A surface made largely of small aliphatic side chains gives a binder little to grip, and when acidic groups lie among them, covering it risks burying charge without a partner. That is the problem at this site on a peptide carrier protein from Streptomyces, where valines, alanines, a proline and a tryptophan sit alongside hydroxyls and carboxylates. The binder is a nanobody of 116 residues. Every structure here is predicted, and every effect on binding is judged from those models, with nothing measured.

The target sequence is: MAHPGSDPITLEELENWLIARVGEYVPDLEEAVDPHQELGEYGLDSVAVVAFTADVEDWLGVQVEPTAVWDHPTIAQLAKFLLEGRDQAGTA

The starting nanobody is: EVQLVESGGGLVQPGRSLTLSCAASGFTVSEAIDGWYRQAPGKQRELVAAIIGDRADYADSVKGRFTISRDNAKNSIYLQMNSLRPEDTALYYCAAWSFVTRRFYWGQGTQVTVSS

Numbering is sequential along each chain and follows no antibody scheme. In the starting model, Ile33 of CDR1 lies against target Val47, Val50 and Trp70. From the framework, Tyr37 hydrogen-bonds to target Asp45, and Leu47 covers target Asp45, Ser46 and Val47. CDR2 gathers around target Trp70, which binder Ile52, Arg55 and Asp57 all touch, with Asp57 also hydrogen-bonding to target Ser46. In CDR3, Trp97 rests on target Ala51 and Ala54, Phe99 on target Val50 and Pro66, and Phe104 on target Val47, while Arg102 pairs with target Asp58. Each trial is compared with the current lead, initially this design.

Where R55L is made, the binder's predicted affinity falls steeply. Binder Arg55 lies against target Thr67 and Trp70, hydrogen-bonds to the threonine and forms a salt bridge with target Asp71. Leucine can make neither polar interaction and finds no steady contact of its own. The pose shifts, and binder Ile33, Leu47 and Ile52 let go of target Trp70, Ser46 and Pro66 respectively, although binder Phe104 picks up target Tyr25.

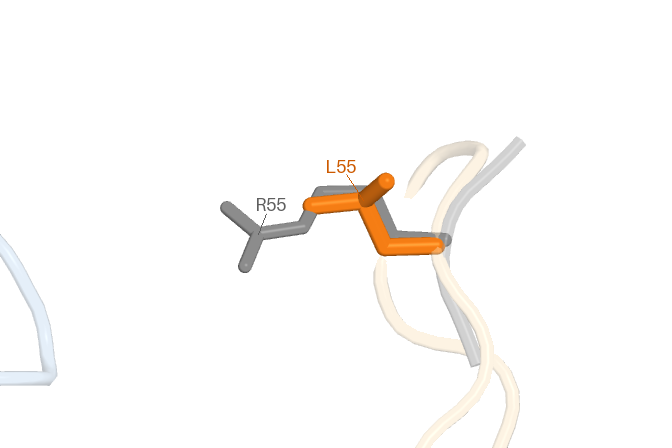
R55L, with the old binder laid onto the new pose; close-ups show the old side chain in gray, the new in orange and target residues in blue, though none is near enough to draw here. These views use one predicted model apiece and draw its polar contacts as dashes; some don't hold up in repeat predictions, and the text doesn't count them.

Swapping in R55Q is expected to leave a weaker binder. Glutamine can donate hydrogen bonds, but it is shorter than arginine and uncharged, and it holds none of target Thr67, Trp70 or Asp71. The pose moves again, with the same losses at binder Ile33, Leu47 and Ile52. Polarity alone seems insufficient here.

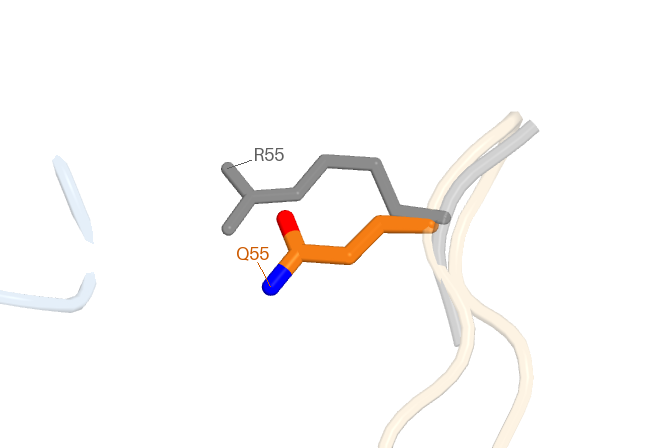
R55Q, with the old binder laid onto the new pose and no target residue close enough to draw.

Applied together, A56Y/R102M is predicted to be detrimental to binding. Binder Ala56 only grazes target Trp70, and tyrosine in its place makes no lasting contact. Binder Met102 lies against target Ala54 and Asp58 but cannot replace the salt bridge. In the shifted pose, binder Ile52 trades target Pro66 for Ser46 and Val50, and binder Ile33 leaves target Trp70. The lost charge is a plausible cause, though either mutation could be responsible.

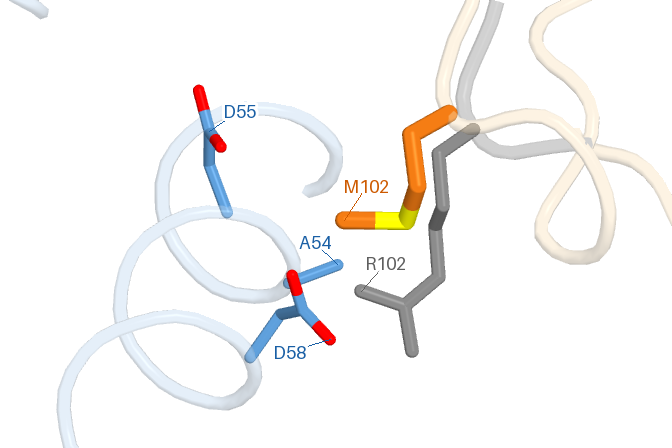
R102M beside target Ala54, Asp55 and Asp58, with the old binder laid onto the new pose.

The E31D/R55N variant performs worse than the current lead in the models. Position 31 in CDR1 has no steady contact as either acid, whereas binder Asn55 gives up the arginine's hold on target Thr67, Trp70 and Asp71. Binder Ile33, Leu47 and Ile52 shed the same contacts as with the earlier replacements of Arg55. That points toward position 55, without excluding a contribution from E31D.

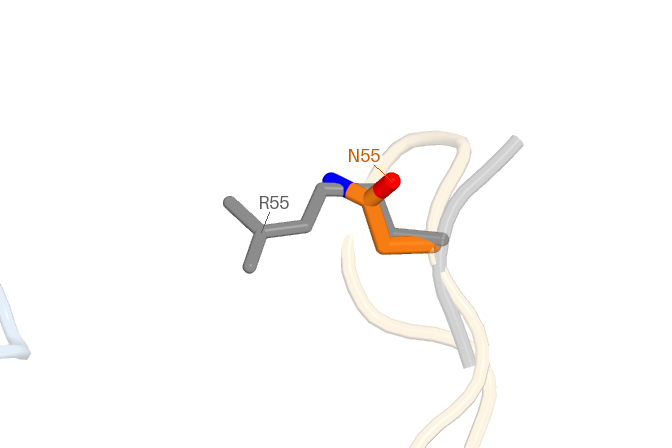
R55N, with the old binder laid onto the new pose and no target residue near enough to appear.

Where A56T/F104G is made, predicted affinity climbs, and this variant becomes the current lead. Binder Thr56 brushes target Trp70 just as the alanine does, and Gly104 gives up the phenylalanine's contact with target Val47. The gains appear elsewhere: binder Ile52 now reaches target Val50 and Thr67, and binder Arg102 settles against target Ala54. Removing a bulky ring may let the loops seat more closely, or the threonine may adjust CDR2. The trial cannot separate these possibilities, and both mutations are carried forward.

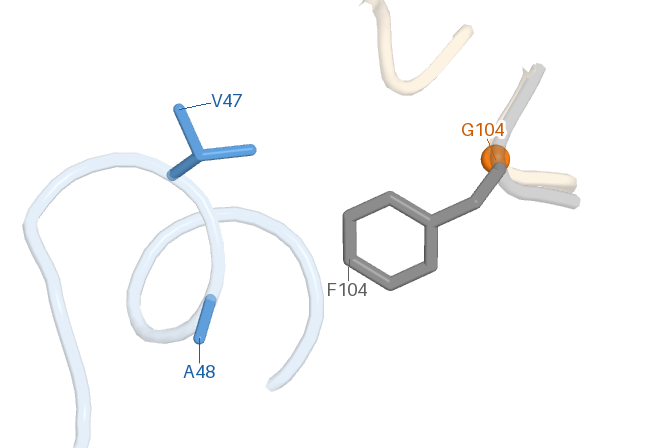
F104G beside target Val47 and Ala48.

Swapping in I33D/D57E is expected to leave a far weaker binder, and the complex no longer has a reliable pose. In the current lead, binder Ile33 sits among target Val47, Val50 and Trp70, where a carboxylate would probably lose its water and receive nothing in return. Lengthening binder Asp57 could also spoil its hydrogen bond to target Ser46. Both explanations are inferences from the old contacts.

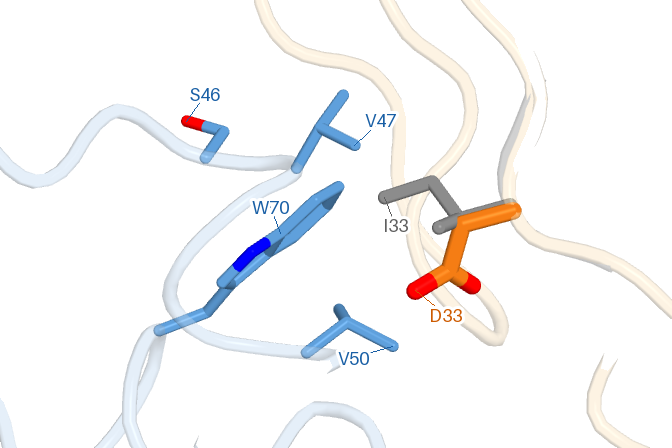
I33D laid onto the earlier design's pose, with target Ser46, Val47, Val50 and Trp70.

On its own, R102H is predicted to be strongly detrimental. Binder Arg102 runs along target Ala54 and ends in a salt bridge with target Asp58. Histidine, shorter and mostly neutral, scarcely reaches either residue. With no other mutation involved, this argues that the position needs reach, positive charge or both.

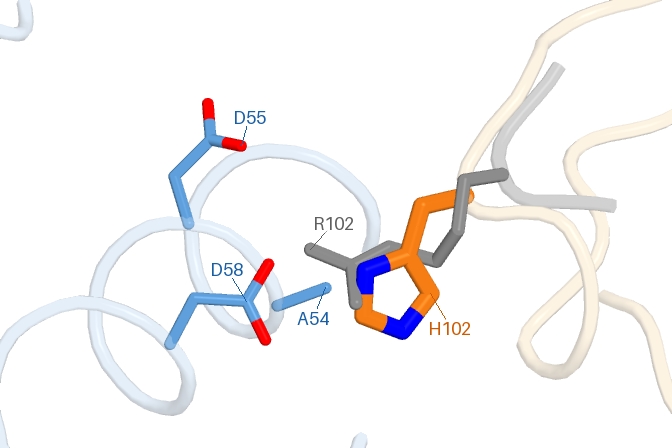
R102H beside target Ala54, Asp55 and Asp58.

The W97D variant is computed to perform far worse than the current lead, and it cannot be placed on the target with confidence. Binder Trp97 covers target Ala51 and Ala54, whose small methyl groups leave room for a broad ring to lie against the helix. Aspartate removes that cover and brings negative charge toward an already acidic surface, and both effects probably hurt.

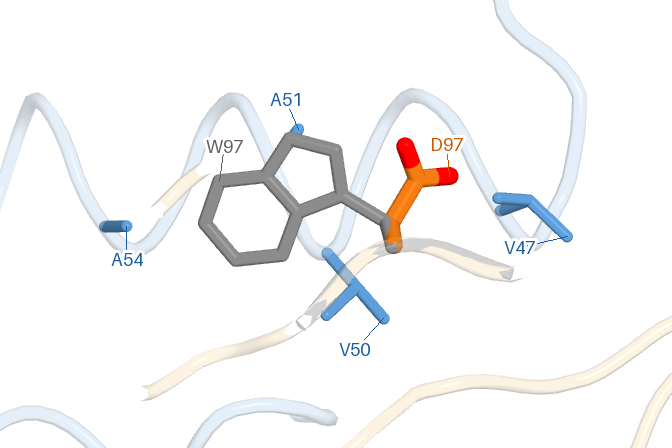
W97D laid onto the earlier design's pose, with target Val47, Val50, Ala51 and Ala54.

Where R55N is made alone, modelled affinity drops sharply. Binder Asn55 does touch target Thr67 and Trp70, but the hydrogen bond to Thr67 and the salt bridge to target Asp71 are gone, and binder Ile52 loses target Val50. Simply occupying this spot is apparently much less useful than making the arginine's polar interactions.

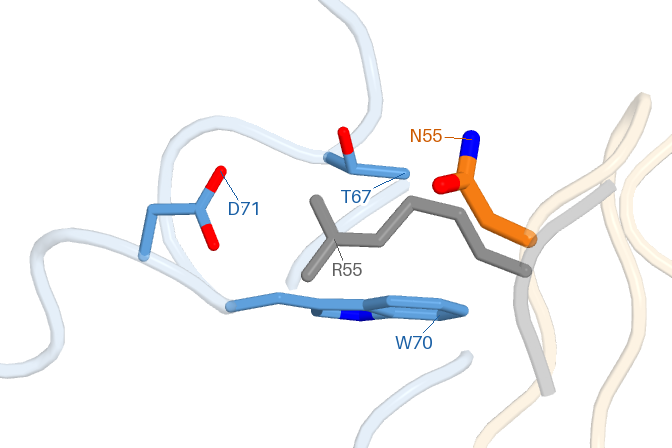
R55N beside target Thr67, Trp70 and Asp71.

Swapping in I52E/R55N is predicted to give a much weaker binder, with no dependable pose. Binder Ile52 fits against target Val50, Thr67 and Trp70, a largely nonpolar setting that should suit glutamate poorly. However, R55N is already very damaging alone, so the cost of I52E cannot be read from this pair.

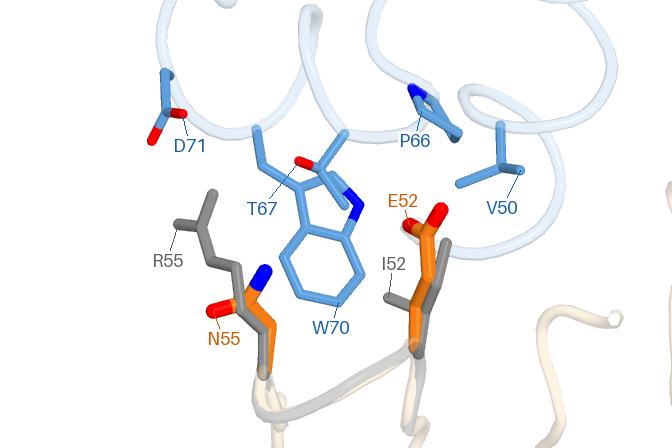
I52E/R55N laid onto the earlier design's pose, with target Val50, Pro66, Thr67, Trp70 and Asp71.

Applied to the current lead, W97Y/R102Y is predicted to be highly detrimental. Binder Tyr97 keeps target Ala51 but no longer spans to Ala54 as the larger indole does. Binder Tyr102 still rests on target Ala54, without the salt bridge to Asp58, and binder Ile52 comes away from target Val50. The lost charge pair echoes R102H, although the smaller ring at position 97 may add to the damage.

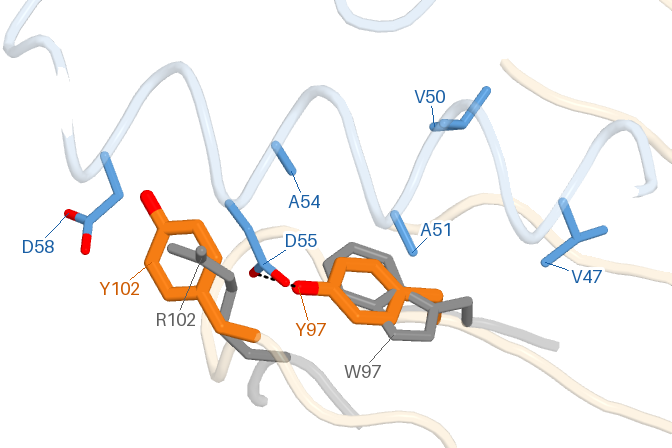
W97Y/R102Y with target Val47, Val50, Ala51, Ala54, Asp55 and Asp58.

The I33L/T56S variant fares far worse than the current lead in the prediction, and its pose is uncertain. Both mutations look conservative, but each removes a branch at the beta carbon. Binder Ile33 is well engaged with target Val47, Val50 and Trp70, whereas binder Thr56 only skims that tryptophan. A strict shape requirement at position 33 is therefore the likelier explanation, though it is not isolated here.

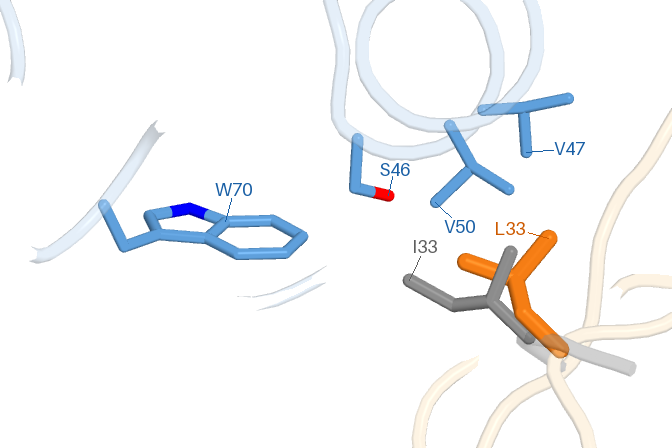
I33L beside target Ser46, Val47, Val50 and Trp70.

Where I52H is made, predicted affinity falls a long way, and no trustworthy pose remains. This time the effect belongs to binder position 52 alone. A flat, polar imidazole presumably cannot fill the space that the branched aliphatic chain occupies between target Val50, Thr67 and Trp70, and its nitrogens may be left without partners.

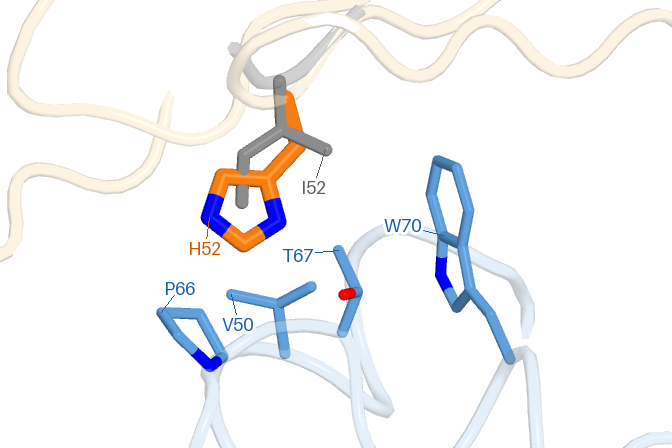
I52H laid onto the earlier design's pose, with target Val50, Pro66, Thr67 and Trp70.

Swapping in R55N/T56A is expected to weaken binding greatly. Binder Asn55 retains only a contact with target Trp70, losing the polar links to target Thr67 and Asp71. Binder position 56, back to its original alanine, stays at the margin of Trp70. Restoring that neighbor evidently does not rescue the loss of the arginine.

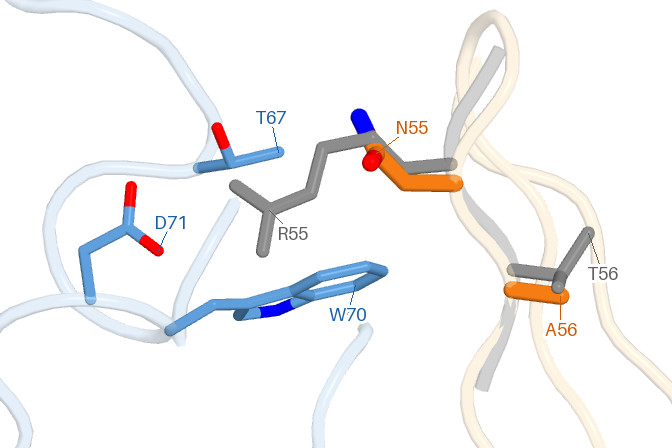
R55N/T56A beside target Thr67, Trp70 and Asp71.

Taken together, I33F/R102K is predicted to be severely detrimental, and the model offers no convincing placement. Phenylalanine may be too bulky for the niche that binder Ile33 fills among target Val47, Val50 and Trp70. Lysine preserves the charge of binder Arg102, but has less reach and lacks the forked end that suits a carboxylate such as target Asp58. Whether lysine alone would serve remains open.

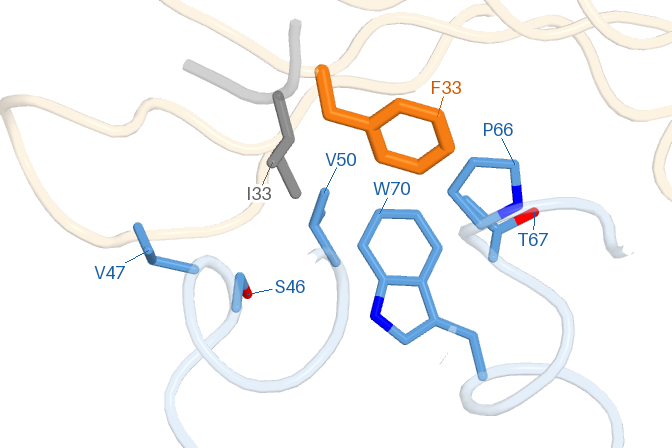
I33F with target Ser46, Val47, Val50, Pro66, Thr67 and Trp70.

The I52Y variant is modelled as performing worse than the current lead. Binder Tyr52 keeps target Thr67 and reaches Pro66, but abandons target Val50 and Trp70, while binder Tyr37 gains a contact with target Val47. The penalty is milder than with histidine, perhaps because tyrosine offers more nonpolar surface. Neither ring seems to fit as isoleucine does.

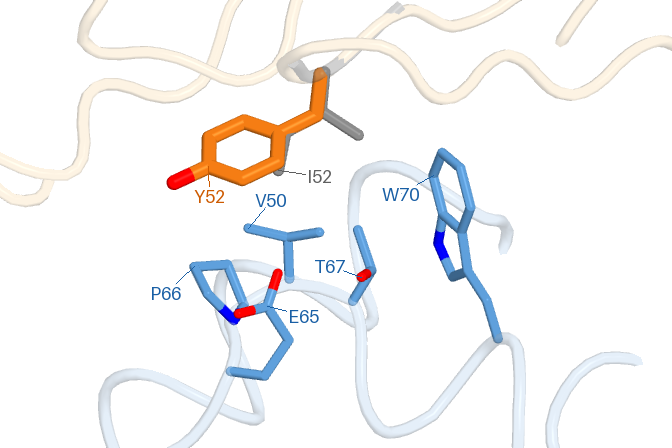
I52Y with target Val50, Glu65, Pro66, Thr67 and Trp70.

Where F99W is made, predicted affinity is essentially preserved, and the current lead stays as it is. Binder Phe99 touches target Val50 and Pro66. The tryptophan holds only Pro66, and binder Trp97 takes up the contact with Val50. The valine thus stays covered, which may be why the exchange makes so little difference.

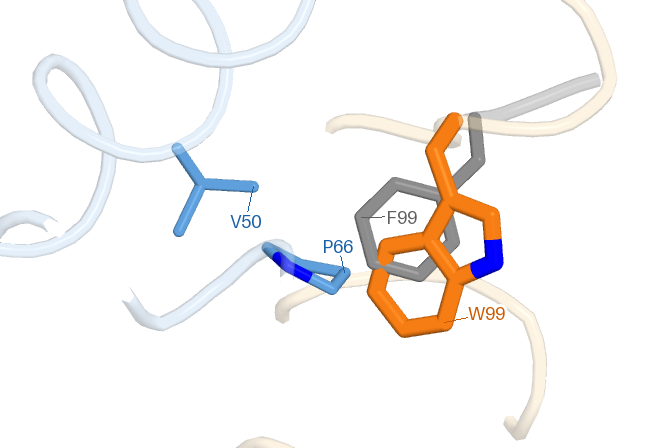
F99W beside target Val50 and Pro66.

Swapping in F99L is predicted to yield a stronger binder, which becomes the current lead. Binder Leu99 keeps target Pro66 and releases target Val50, which binder Trp97 again takes over. F99W produces the same rearrangement with no benefit, so these contacts do not explain the gain. Possibly the smaller aliphatic chain meets the proline with less crowding than either ring.

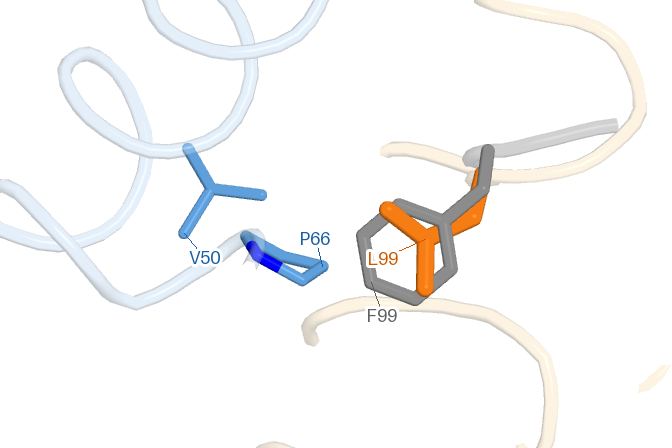
F99L beside target Val50 and Pro66.

Applied to this new lead, R55N is predicted to be very detrimental, leaving no reliable pose. Binder Arg55 in the lead still lies along target Thr67 and Trp70, with its hydrogen bond to Thr67 and its salt bridge to target Asp71. The improvement in CDR3 apparently does not relieve the dependence on this CDR2 anchor.

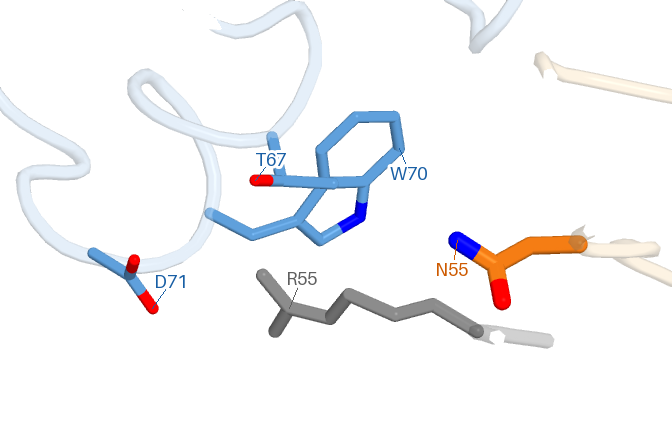
R55N with target Thr67, Trp70 and Asp71.

The best design overall carries A56T/F99L/F104G. Its interface is modelled with confidence, and it is predicted to bind far better than the starting nanobody. Its sequence is: EVQLVESGGGLVQPGRSLTLSCAASGFTVSEAIDGWYRQAPGKQRELVAAIIGDRTDYADSVKGRFTISRDNAKNSIYLQMNSLRPEDTALYYCAAWSLVTRRGYWGQGTQVTVSS

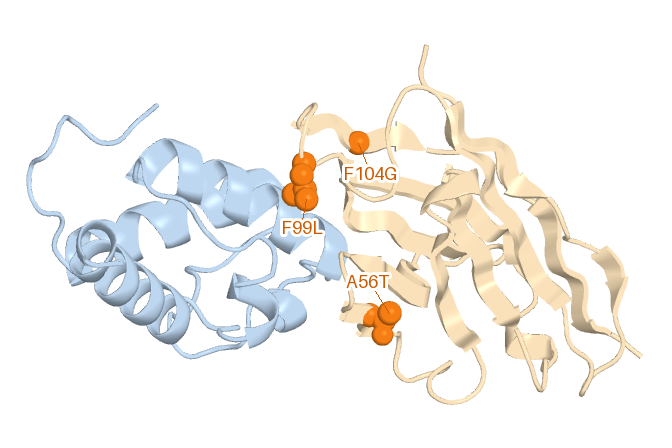
The whole final complex, with the target in pale blue, the binder in pale orange and the side chains changed by A56T/F99L/F104G as orange spheres.

The predictions favor a closely fitted hydrophobic center flanked by long, positively charged side chains. Binder Arg55 has the strongest support: it links target Thr67, Trp70 and Asp71, and leucine, glutamine and asparagine all fall short of it. Binder Arg102 plays a similar part, lying over target Ala54 and, in the final model, pairing with both target Glu57 and Asp58. In the center, the models prefer isoleucine at binder position 52, against target Val50 and Trp70, and a broad tryptophan at 97, over target Val50, Ala51 and Ala54. Isoleucine also looks best at binder position 33, though its replacements all come with a second mutation. Binder Tyr37, Leu47 and Asp57 complete the interface around target Asp45 and Ser46, but none is tested alone.

The room for improvement appears to lie in lighter side chains in CDR3, with leucine at binder position 99 against target Pro66, and glycine at 104, which is favored in combination with Thr56. The predictions argue against shortening or neutralizing either arginine, putting acidic groups on the hydrophobic patch, and replacing the central isoleucines with rings or even assuming that leucine will do in their place.